Side-chain swaps in an antibody Fv against an archaeal TusA family sulfurtransferase

Target, a TusA family sulfurtransferase from Archaea: MVEVLDCKGMMCPMPIVQLAKKMRTMKVGDELELLSDDVGSREDVPSWCQRTGNQLVEAKESGGVFSYRIRKLK

Starting Fv and first template, with heavy and light chains each numbered sequentially: VH: EVQLVESGAEVVKPGASVKMSCKASGYDLEDYYTHWIKQTPGQGLEWIGAIFALLDRTSYTQKFKVKATLTSDKSSSTAYMQLSSLTSEDSAVYFCARLAKDEHNPESYWGQGTSVTVSS VL: DIVMTQSPASLTVSLGQRATISCRASKSLLKRGNNLLHWYQQRPGQPPKLLIYLASNLESGVPARFNGSGSGTDFTLNIHPVEEEDAATYYCQHSLEFPWTFGSGTKLEIK

Predicted structure:
Amino acid sequence: MVEVLDCKGMMCPMPIVQLAKKMRTMKVGDELELLSDDVGSREDVPSWCQRTGNQLVEAKESGGVFSYRIRKLK
Amino acid sequence: EVQLVESGAEVVKPGASVKMSCKASGYDLEDYYTHWIKQTPGQGLEWIGAIFALLDRTSYTQKFKVKATLTSDKSSSTAYMQLSSLTSEDSAVYFCARLAKDEHNPESYWGQGTSVTVSS
Amino acid sequence: DIVMTQSPASLTVSLGQRATISCRASKSLLKRGNNLLHWYQQRPGQPPKLLIYLASNLESGVPARFNGSGSGTDFTLNIHPVEEEDAATYYCQHSLEFPWTFGSGTKLEIK
């Protein structure tokens, strides 16, 4: 089951802070979907995944809302 | 209780470097930008730059890109600023702070300031 | 860089009167319905203290005699009635984009 972390309405860096907090509680192999309407997330989410060694599985945008599916690898 | 405690006053010679510290308590240092601000006696506030450890990201005002280096250490909950090639123009009080940004980060906390005096 | 222009550079006000401080930004600070503009008070020998965030919201513990207004590029801090403890320097600051910048400051004196 993919849990949704809704960060719409939050501006940089808050979506990344919430992502990091949530990932600390997850198991390796788990996935989550991060929702954001902040354009800064387009740079921040991939950067966080690369820095932490977690996988950005999918990134989508529709109607000003960005959706990131992220798999915990570490 | 959120608190920022800065390192003590520094008296240094021209050409030297100084590294000052800002110890955070009451919150996870990684979760917020730590900002650094310069204030010369009788003058205004000058934003130097900020560091966000979760993304290993720093940003500086152009004037300070060579002068200042921002780092942090999660294990000690401490942010650092190093100033290099000091001149008398670097004599000032330096603050570390969390600064108000938006509706999700409306709070502000300031250290007490680190006085740096550059004298020959 | 966004230029923050404060006026006046200093003013002297009698106890109980109104102090008005202006801050103008070189670029609109309005983003997603919020003005990313903040006001700080700095008393001599102390670090700055947040008074007003997002142009008009009073920080906790700040007296109601402080009032922030304005939108976009033009902002005002009003203090009415002015009290002796208000003698300080006031700064506006934007948080729209890096580098963040402060206004040049307004020194308020009480006569």

All structures and binding outcomes described here come from computation, and none has been measured.

1. What happens when heavy Tyr33, in CDR-H1, is changed to Ile? Result: The candidate is much less likely to bind, by the model, and the swap is dropped. In the template, the tyrosine ring rests against target Pro13. With Ile there is no reliable structure of the complex to inspect. Aromatic faces pair well with proline rings, so a shorter, branched side chain may be a poor substitute.

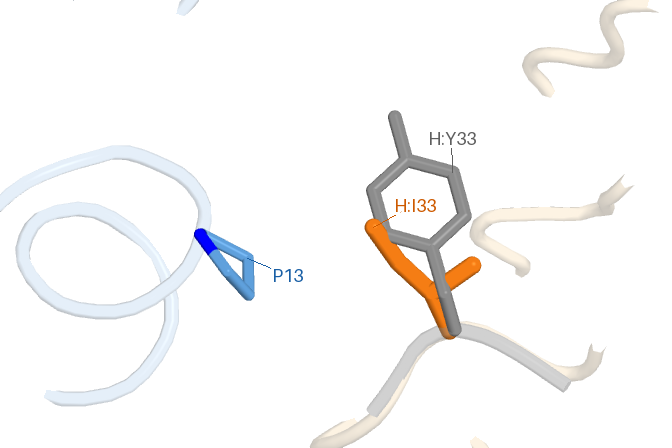
Heavy Tyr33 to Ile near target Pro13, with the old side chain in gray, the new one in orange and the target's residues in blue. Each close-up shows one of several predicted models, with close polar atoms joined by dashes; the text goes by what most predictions agree on, which may be fewer bonds.

2. How does heavy Leu55 to Met, in CDR-H2, fare? Result: The swap is predicted to be neutral, and Leu stays. Both side chains lie against the helical target residues Ile16, Asp44, Ser47 and Trp48, which suggests that this patch accepts either a branched or a flexible hydrophobic group. A salt bridge also appears between heavy Glu30 and target Arg24, with no overall gain.

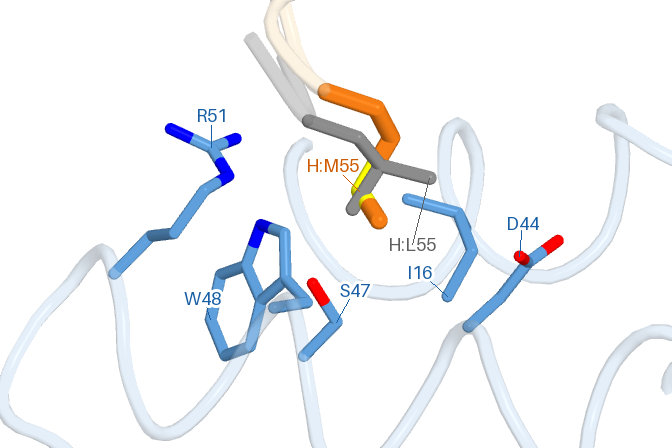
Heavy Leu55 to Met, with target Ile16, Asp44, Ser47, Trp48 and Arg51.

3. What does heavy Asp102 to Ile do in CDR-H3? Result: This candidate comes out behind in the prediction and is set aside. The aspartate touches Met11 in a target loop. Ile might seem a natural partner for methionine, but the model cannot place this candidate with confidence, so no contacts explain the loss. Added bulk or branching close to the backbone may be responsible.

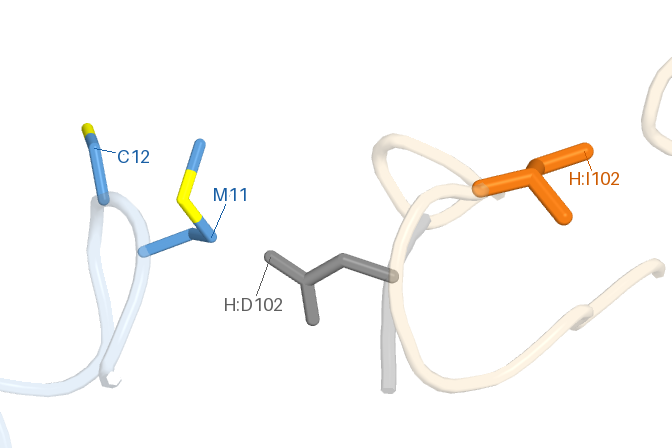
Heavy Asp102 to Ile beside target Met11 and Cys12.

4. What follows from heavy Asp31 to Tyr in CDR-H1? Result: The candidate comes out far ahead in the prediction and becomes the template. Asp touches target Val17 and forms a salt bridge with target Arg24. Tyr keeps the Val17 contact, extends to target Lys21 and hydrogen-bonds to Arg24, while neighboring heavy Glu30 picks up a salt bridge to that arginine. The likely benefit is that the ring covers more of the helix while the charge still finds a partner.

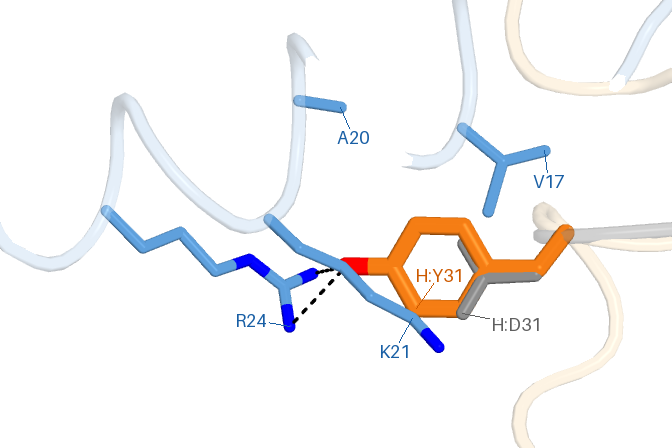
Heavy Asp31 to Tyr, with target Val17, Ala20, Lys21 and Arg24.

5. What if heavy Phe52 to Glu and heavy Leu54 to Phe are made together in CDR-H2? Result: The pair is predicted to be strongly deleterious, and neither swap is kept. Heavy Phe52 normally covers target Pro13 and Val17, and heavy Leu54 meets target Ile16, Val17 and Ala20. The candidate has no dependable bound arrangement. A charge on this nonpolar surface could be costly, as could crowding by a larger ring, but the two effects cannot be separated.

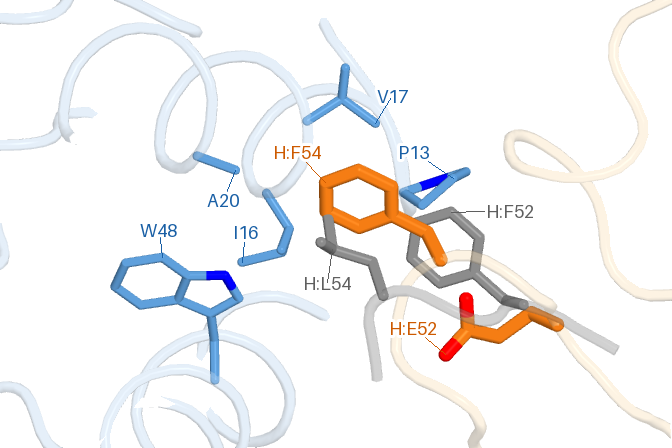
Heavy Phe52 to Glu and Leu54 to Phe, with target Pro13, Ile16, Val17, Ala20 and Trp48.

6. How does the design respond to light Arg32 to Lys in CDR-L1? Result: By the model, it is about as likely to bind as before, and the template keeps Arg. The arginine lies against target Met11 and Asp37, forming a salt bridge to Asp37 and a hydrogen bond to its backbone. Lys retains only the Met11 contact and the salt bridge, so a long, positive side chain appears to supply most of what matters.

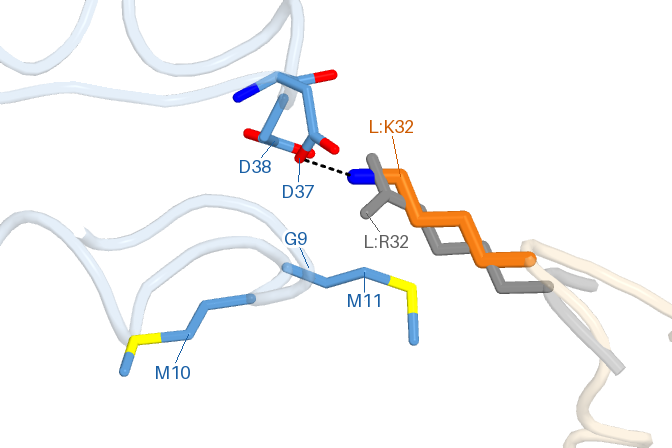
Light Arg32 to Lys among target Gly9, Met10, Met11, Asp37 and Asp38.

7. What comes of pairing heavy Leu54 to Met with heavy Arg57 to Pro in CDR-H2? Result: The candidate falls behind in the prediction, and both swaps are discarded. Met still touches target Ile16 and Ala20, trades Val17 for Trp48, and makes a backbone hydrogen bond to target Arg51. Pro loses the arginine's salt bridge to target Asp44 and finds no lasting partner. New contacts from heavy Tyr33 to target Cys12 and light Arg32 to target Gly9 do not compensate. The lost charge pair or proline's rigid backbone could be the cause, though neither swap is tested alone.

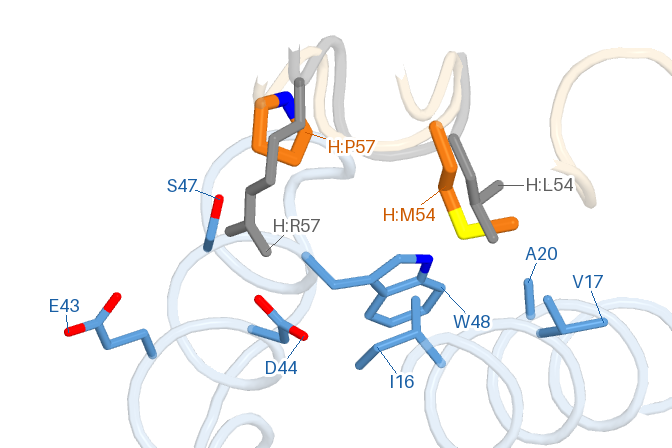
Heavy Leu54 to Met and Arg57 to Pro, with target Ile16, Val17, Ala20, Glu43, Asp44 and Trp48.

8. What is the effect of heavy Tyr33 to Trp together with heavy Leu54 to Asp? Result: Binding becomes far less likely, by the model, so the template is unchanged. The original residues cover target Pro13 and the nearby Ile16, Val17 and Ala20, and the new complex is too uncertain for its contacts to be read. Asp would have to shed water to sit on that hydrophobic patch, and Trp may be too large beside the proline. Either or both could account for the drop.

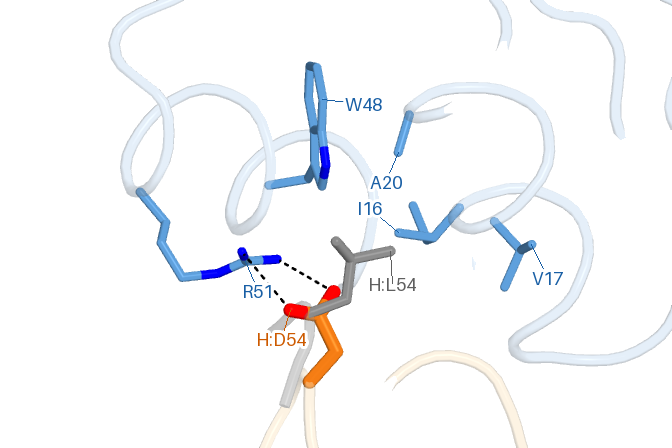
Heavy Leu54 to Asp, with target Ile16, Val17, Ala20, Trp48 and Arg51.

9. How does heavy Asp102 to Ser, in CDR-H3, fare? Result: This swap is predicted to be beneficial and joins the template. Ser touches target Met11 as Asp does, and heavy Phe52 gains a contact with target Ile16. The local contacts alone do not explain the gain. Taken with the Ile candidate, it suggests that the position suits a small, polar, uncharged residue, which can sit beside methionine without crowding it or burying a charge.

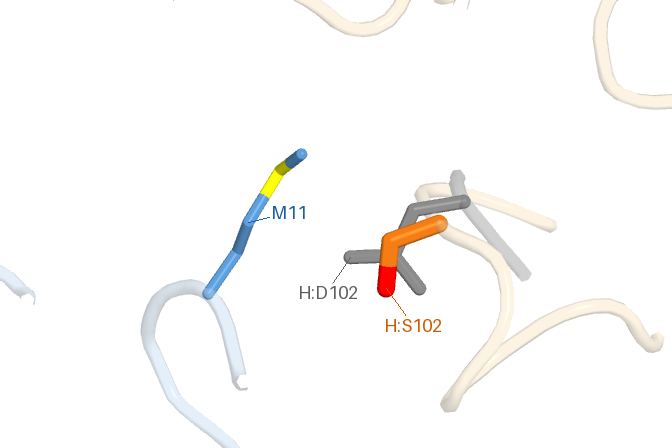
Heavy Asp102 to Ser beside target Met11.

10. What happens with heavy Asn105 to Val, also in CDR-H3? Result: The candidate comes out level in the prediction, and Asn remains. Val gives up the asparagine's contact with target Met14, and the surroundings rearrange. Heavy Lys101 now touches Met14 but loses its hydrogen bond to the target Cys12 backbone, which bonds to the backbone of heavy Glu103 instead. Heavy Tyr33 leaves target Pro13, heavy Phe52 leaves target Val17, and heavy Lys74 nears the like charge of target Arg24. These gains and losses apparently cancel.

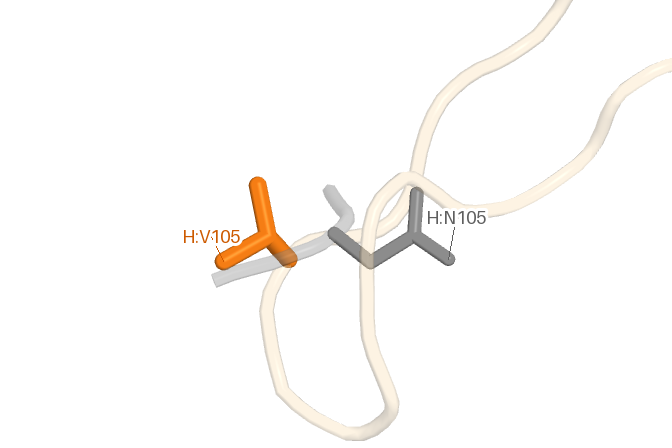
Heavy Asn105 to Val, with the old binder laid onto the new pose and no target residue near enough to draw.

11. What does heavy Tyr31 to Phe do in CDR-H1? Result: The predicted effect is neutral, so Tyr is retained. Phe keeps the contacts with target Val17 and Lys21, and lies against target Arg24 where Tyr makes a hydrogen bond. Since the two differ only by a hydroxyl, the ring seems to provide most of this position's value.

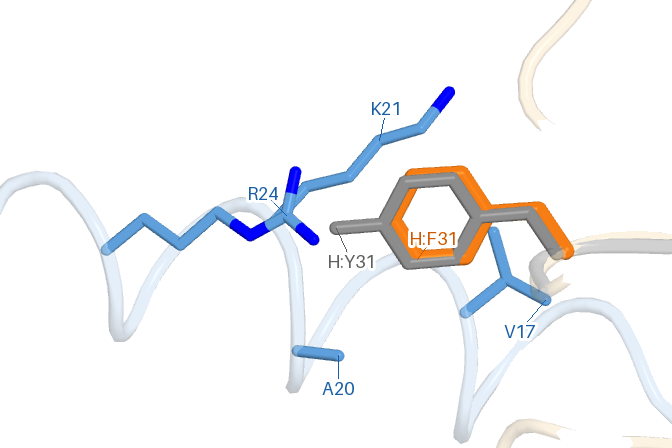
Heavy Tyr31 to Phe, with target Val17, Ala20, Lys21 and Arg24.

12. What if light Lys31, in CDR-L1, is changed to Tyr? Result: The model finds binding about equally likely, and the swap is not adopted. Either residue rests on target Met11, and heavy Lys101 also reaches that methionine in the candidate. The hydrocarbon stretch of lysine and the ring of tyrosine probably offer comparable surfaces, with charge counting for little here.

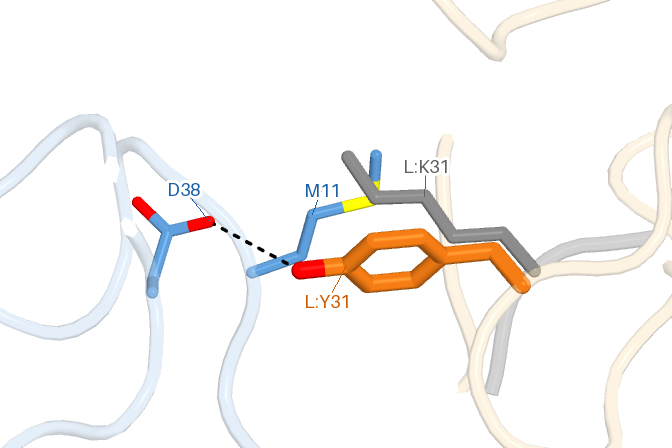
Light Lys31 to Tyr near target Met11 and Asp38.

13. How do heavy Tyr33 to Leu and heavy Ser102 to Asp act together? Result: They are predicted to be deleterious, and the template stands. Leu does not maintain the tyrosine's contact with target Pro13, while Asp, like Ser, touches target Met11. Heavy Lys101 moves onto Pro13 and heavy His104 onto target Met14, without making up the difference. Both swaps may contribute, since one undoes the gain of candidate 9 and the other removes the same ring as candidate 1.

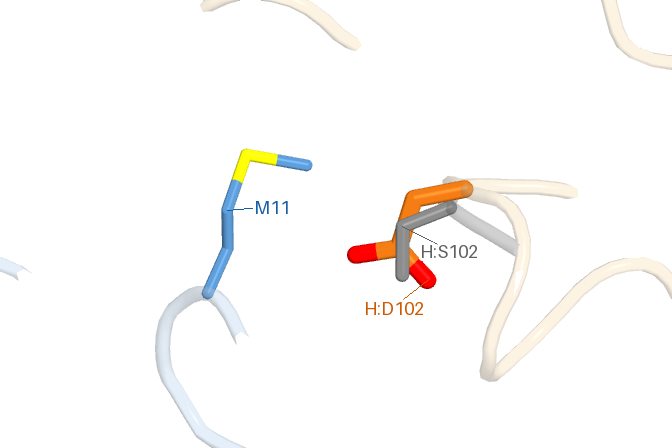
Heavy Ser102 to Asp beside target Met11.

14. What follows from heavy Tyr31 to Ser? Result: The candidate lands far behind in the prediction and is dropped. Ser still touches target Val17 but reaches neither Lys21 nor Arg24. Elsewhere, heavy Leu54 loses target Val17 and heavy Ser102 loses target Met11. A large side chain at heavy position 31 may therefore help seat the other heavy loops as well as cover the helix.

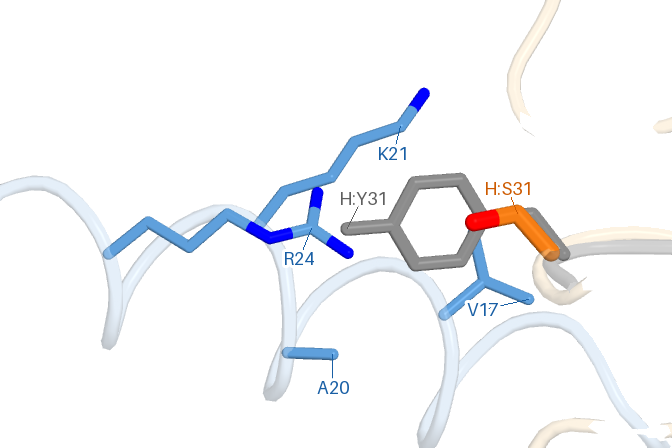
Heavy Tyr31 to Ser, with target Val17, Ala20, Lys21 and Arg24.

15. What comes of combining light Arg32 to Lys with light Asn34 to Gln in CDR-L1? Result: The candidate is more likely to bind, by the model, and both swaps enter the template. Asn has no persistent contact, whereas Gln, longer by a methylene, reaches target Met11. Lys preserves the arginine's contacts with target Met11 and Asp37, including the salt bridge and backbone hydrogen bond, and adds a hydrogen bond to the target Met10 backbone. Lys alone is neutral on an earlier template, so the gain plausibly comes from Gln or from the pairing.

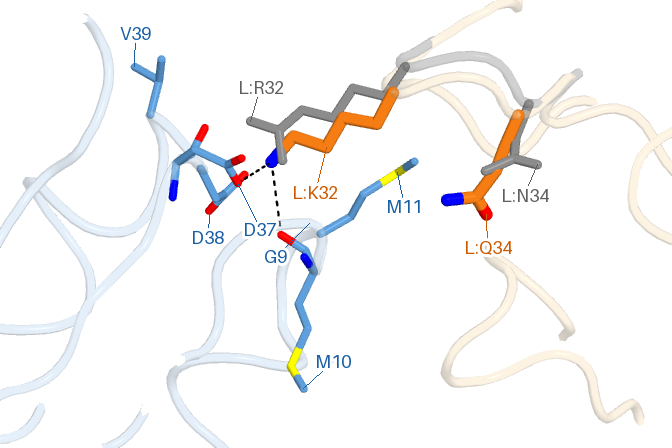
Light Arg32 to Lys and Asn34 to Gln, with target Gly9, Met10, Met11, Asp37, Asp38 and Val39.

16. How does this template respond to heavy Tyr31 to Asp? Result: Restoring the starting residue is predicted to be deleterious, and Tyr stays. Asp keeps the contact with target Val17 and replaces the hydrogen bond to target Arg24 with a salt bridge, but loses target Lys21. With other acidic CDR-H1 residues available to the arginine, another charge probably adds less than a ring lying along the helix.

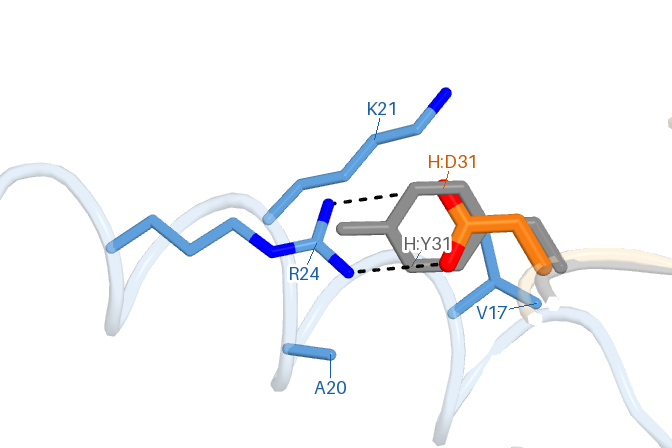
Heavy Tyr31 to Asp, with target Val17, Ala20, Lys21 and Arg24.

17. What is the effect of heavy Phe52 to Tyr in CDR-H2? Result: By the model, this candidate is less likely to bind, so Phe is kept. Phe contacts target Pro13, Ile16 and Val17, but Tyr holds only Pro13, and heavy Leu54 also slips off Val17. The added hydroxyl needs room and a hydrogen-bond partner, and this nonpolar patch may offer neither.

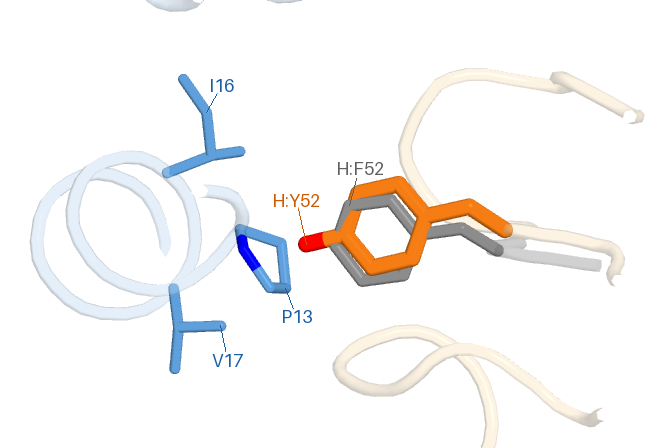
Heavy Phe52 to Tyr, with target Pro13, Ile16 and Val17.

18. What happens with heavy Leu55 to Val in CDR-H2? Result: Candidate and template come out about even in the prediction, and Leu is retained. The shorter Val keeps target Asp44 and Trp48 but no longer reaches Ile16 or Ser47. Salt bridges from heavy Asp28 to target Arg24 and heavy Asp56 to target Arg51 also disappear. As with Met, the position seems tolerant of different hydrophobic shapes, and those bridges may contribute little.

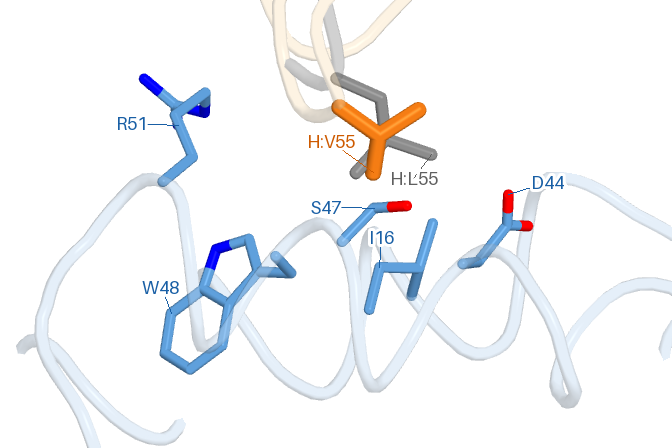
Heavy Leu55 to Val, with target Ile16, Asp44, Ser47, Trp48 and Arg51.

The best design overall is candidate 15, which carries heavy Asp31 to Tyr, heavy Asp102 to Ser, light Arg32 to Lys and light Asn34 to Gln. It comes out far ahead of the starting Fv in the prediction, and its interface is modelled with confidence.

Its sequence: VH: EVQLVESGAEVVKPGASVKMSCKASGYDLEYYYTHWIKQTPGQGLEWIGAIFALLDRTSYTQKFKVKATLTSDKSSSTAYMQLSSLTSEDSAVYFCARLAKSEHNPESYWGQGTSVTVSS VL: DIVMTQSPASLTVSLGQRATISCRASKSLLKKGQNLLHWYQQRPGQPPKLLIYLASNLESGVPARFNGSGSGTDFTLNIHPVEEEDAATYYCQHSLEFPWTFGSGTKLEIK

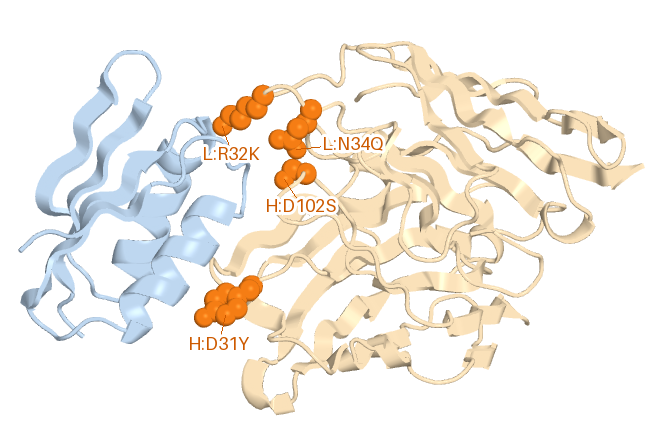
The whole final complex, with the target in pale blue, the binder in pale orange and the side chains that differ from the start as orange spheres.

The predictions favor a binder that covers target Pro13, Ile16, Val17 and Ala20 with closely fitting aromatic and aliphatic side chains, here heavy Tyr33, Phe52 and Leu54. They also favor an aromatic ring, Tyr or Phe, at heavy position 31, spanning target Val17, Lys21 and Arg24. Heavy position 55, against target Trp48, accepts Leu, Met or Val.

Around target Met11, the preference is for a small, uncharged Ser at heavy position 102, and for light Gln34 paired with light Lys32, whose positive charge meets target Asp37. Light position 31 takes Lys or Tyr, and heavy position 105 takes Asn or Val. Heavy Arg57 opposite target Asp44 seems worth keeping, although it is changed only alongside another swap.

The predictions disfavor short side chains at heavy position 31, replacing heavy Tyr33, adding a hydroxyl to heavy Phe52, and Ile or Asp at heavy position 102. On the less direct evidence of paired swaps, they also argue against acidic residues at heavy positions 52 and 54, which face the target's hydrophobic patch.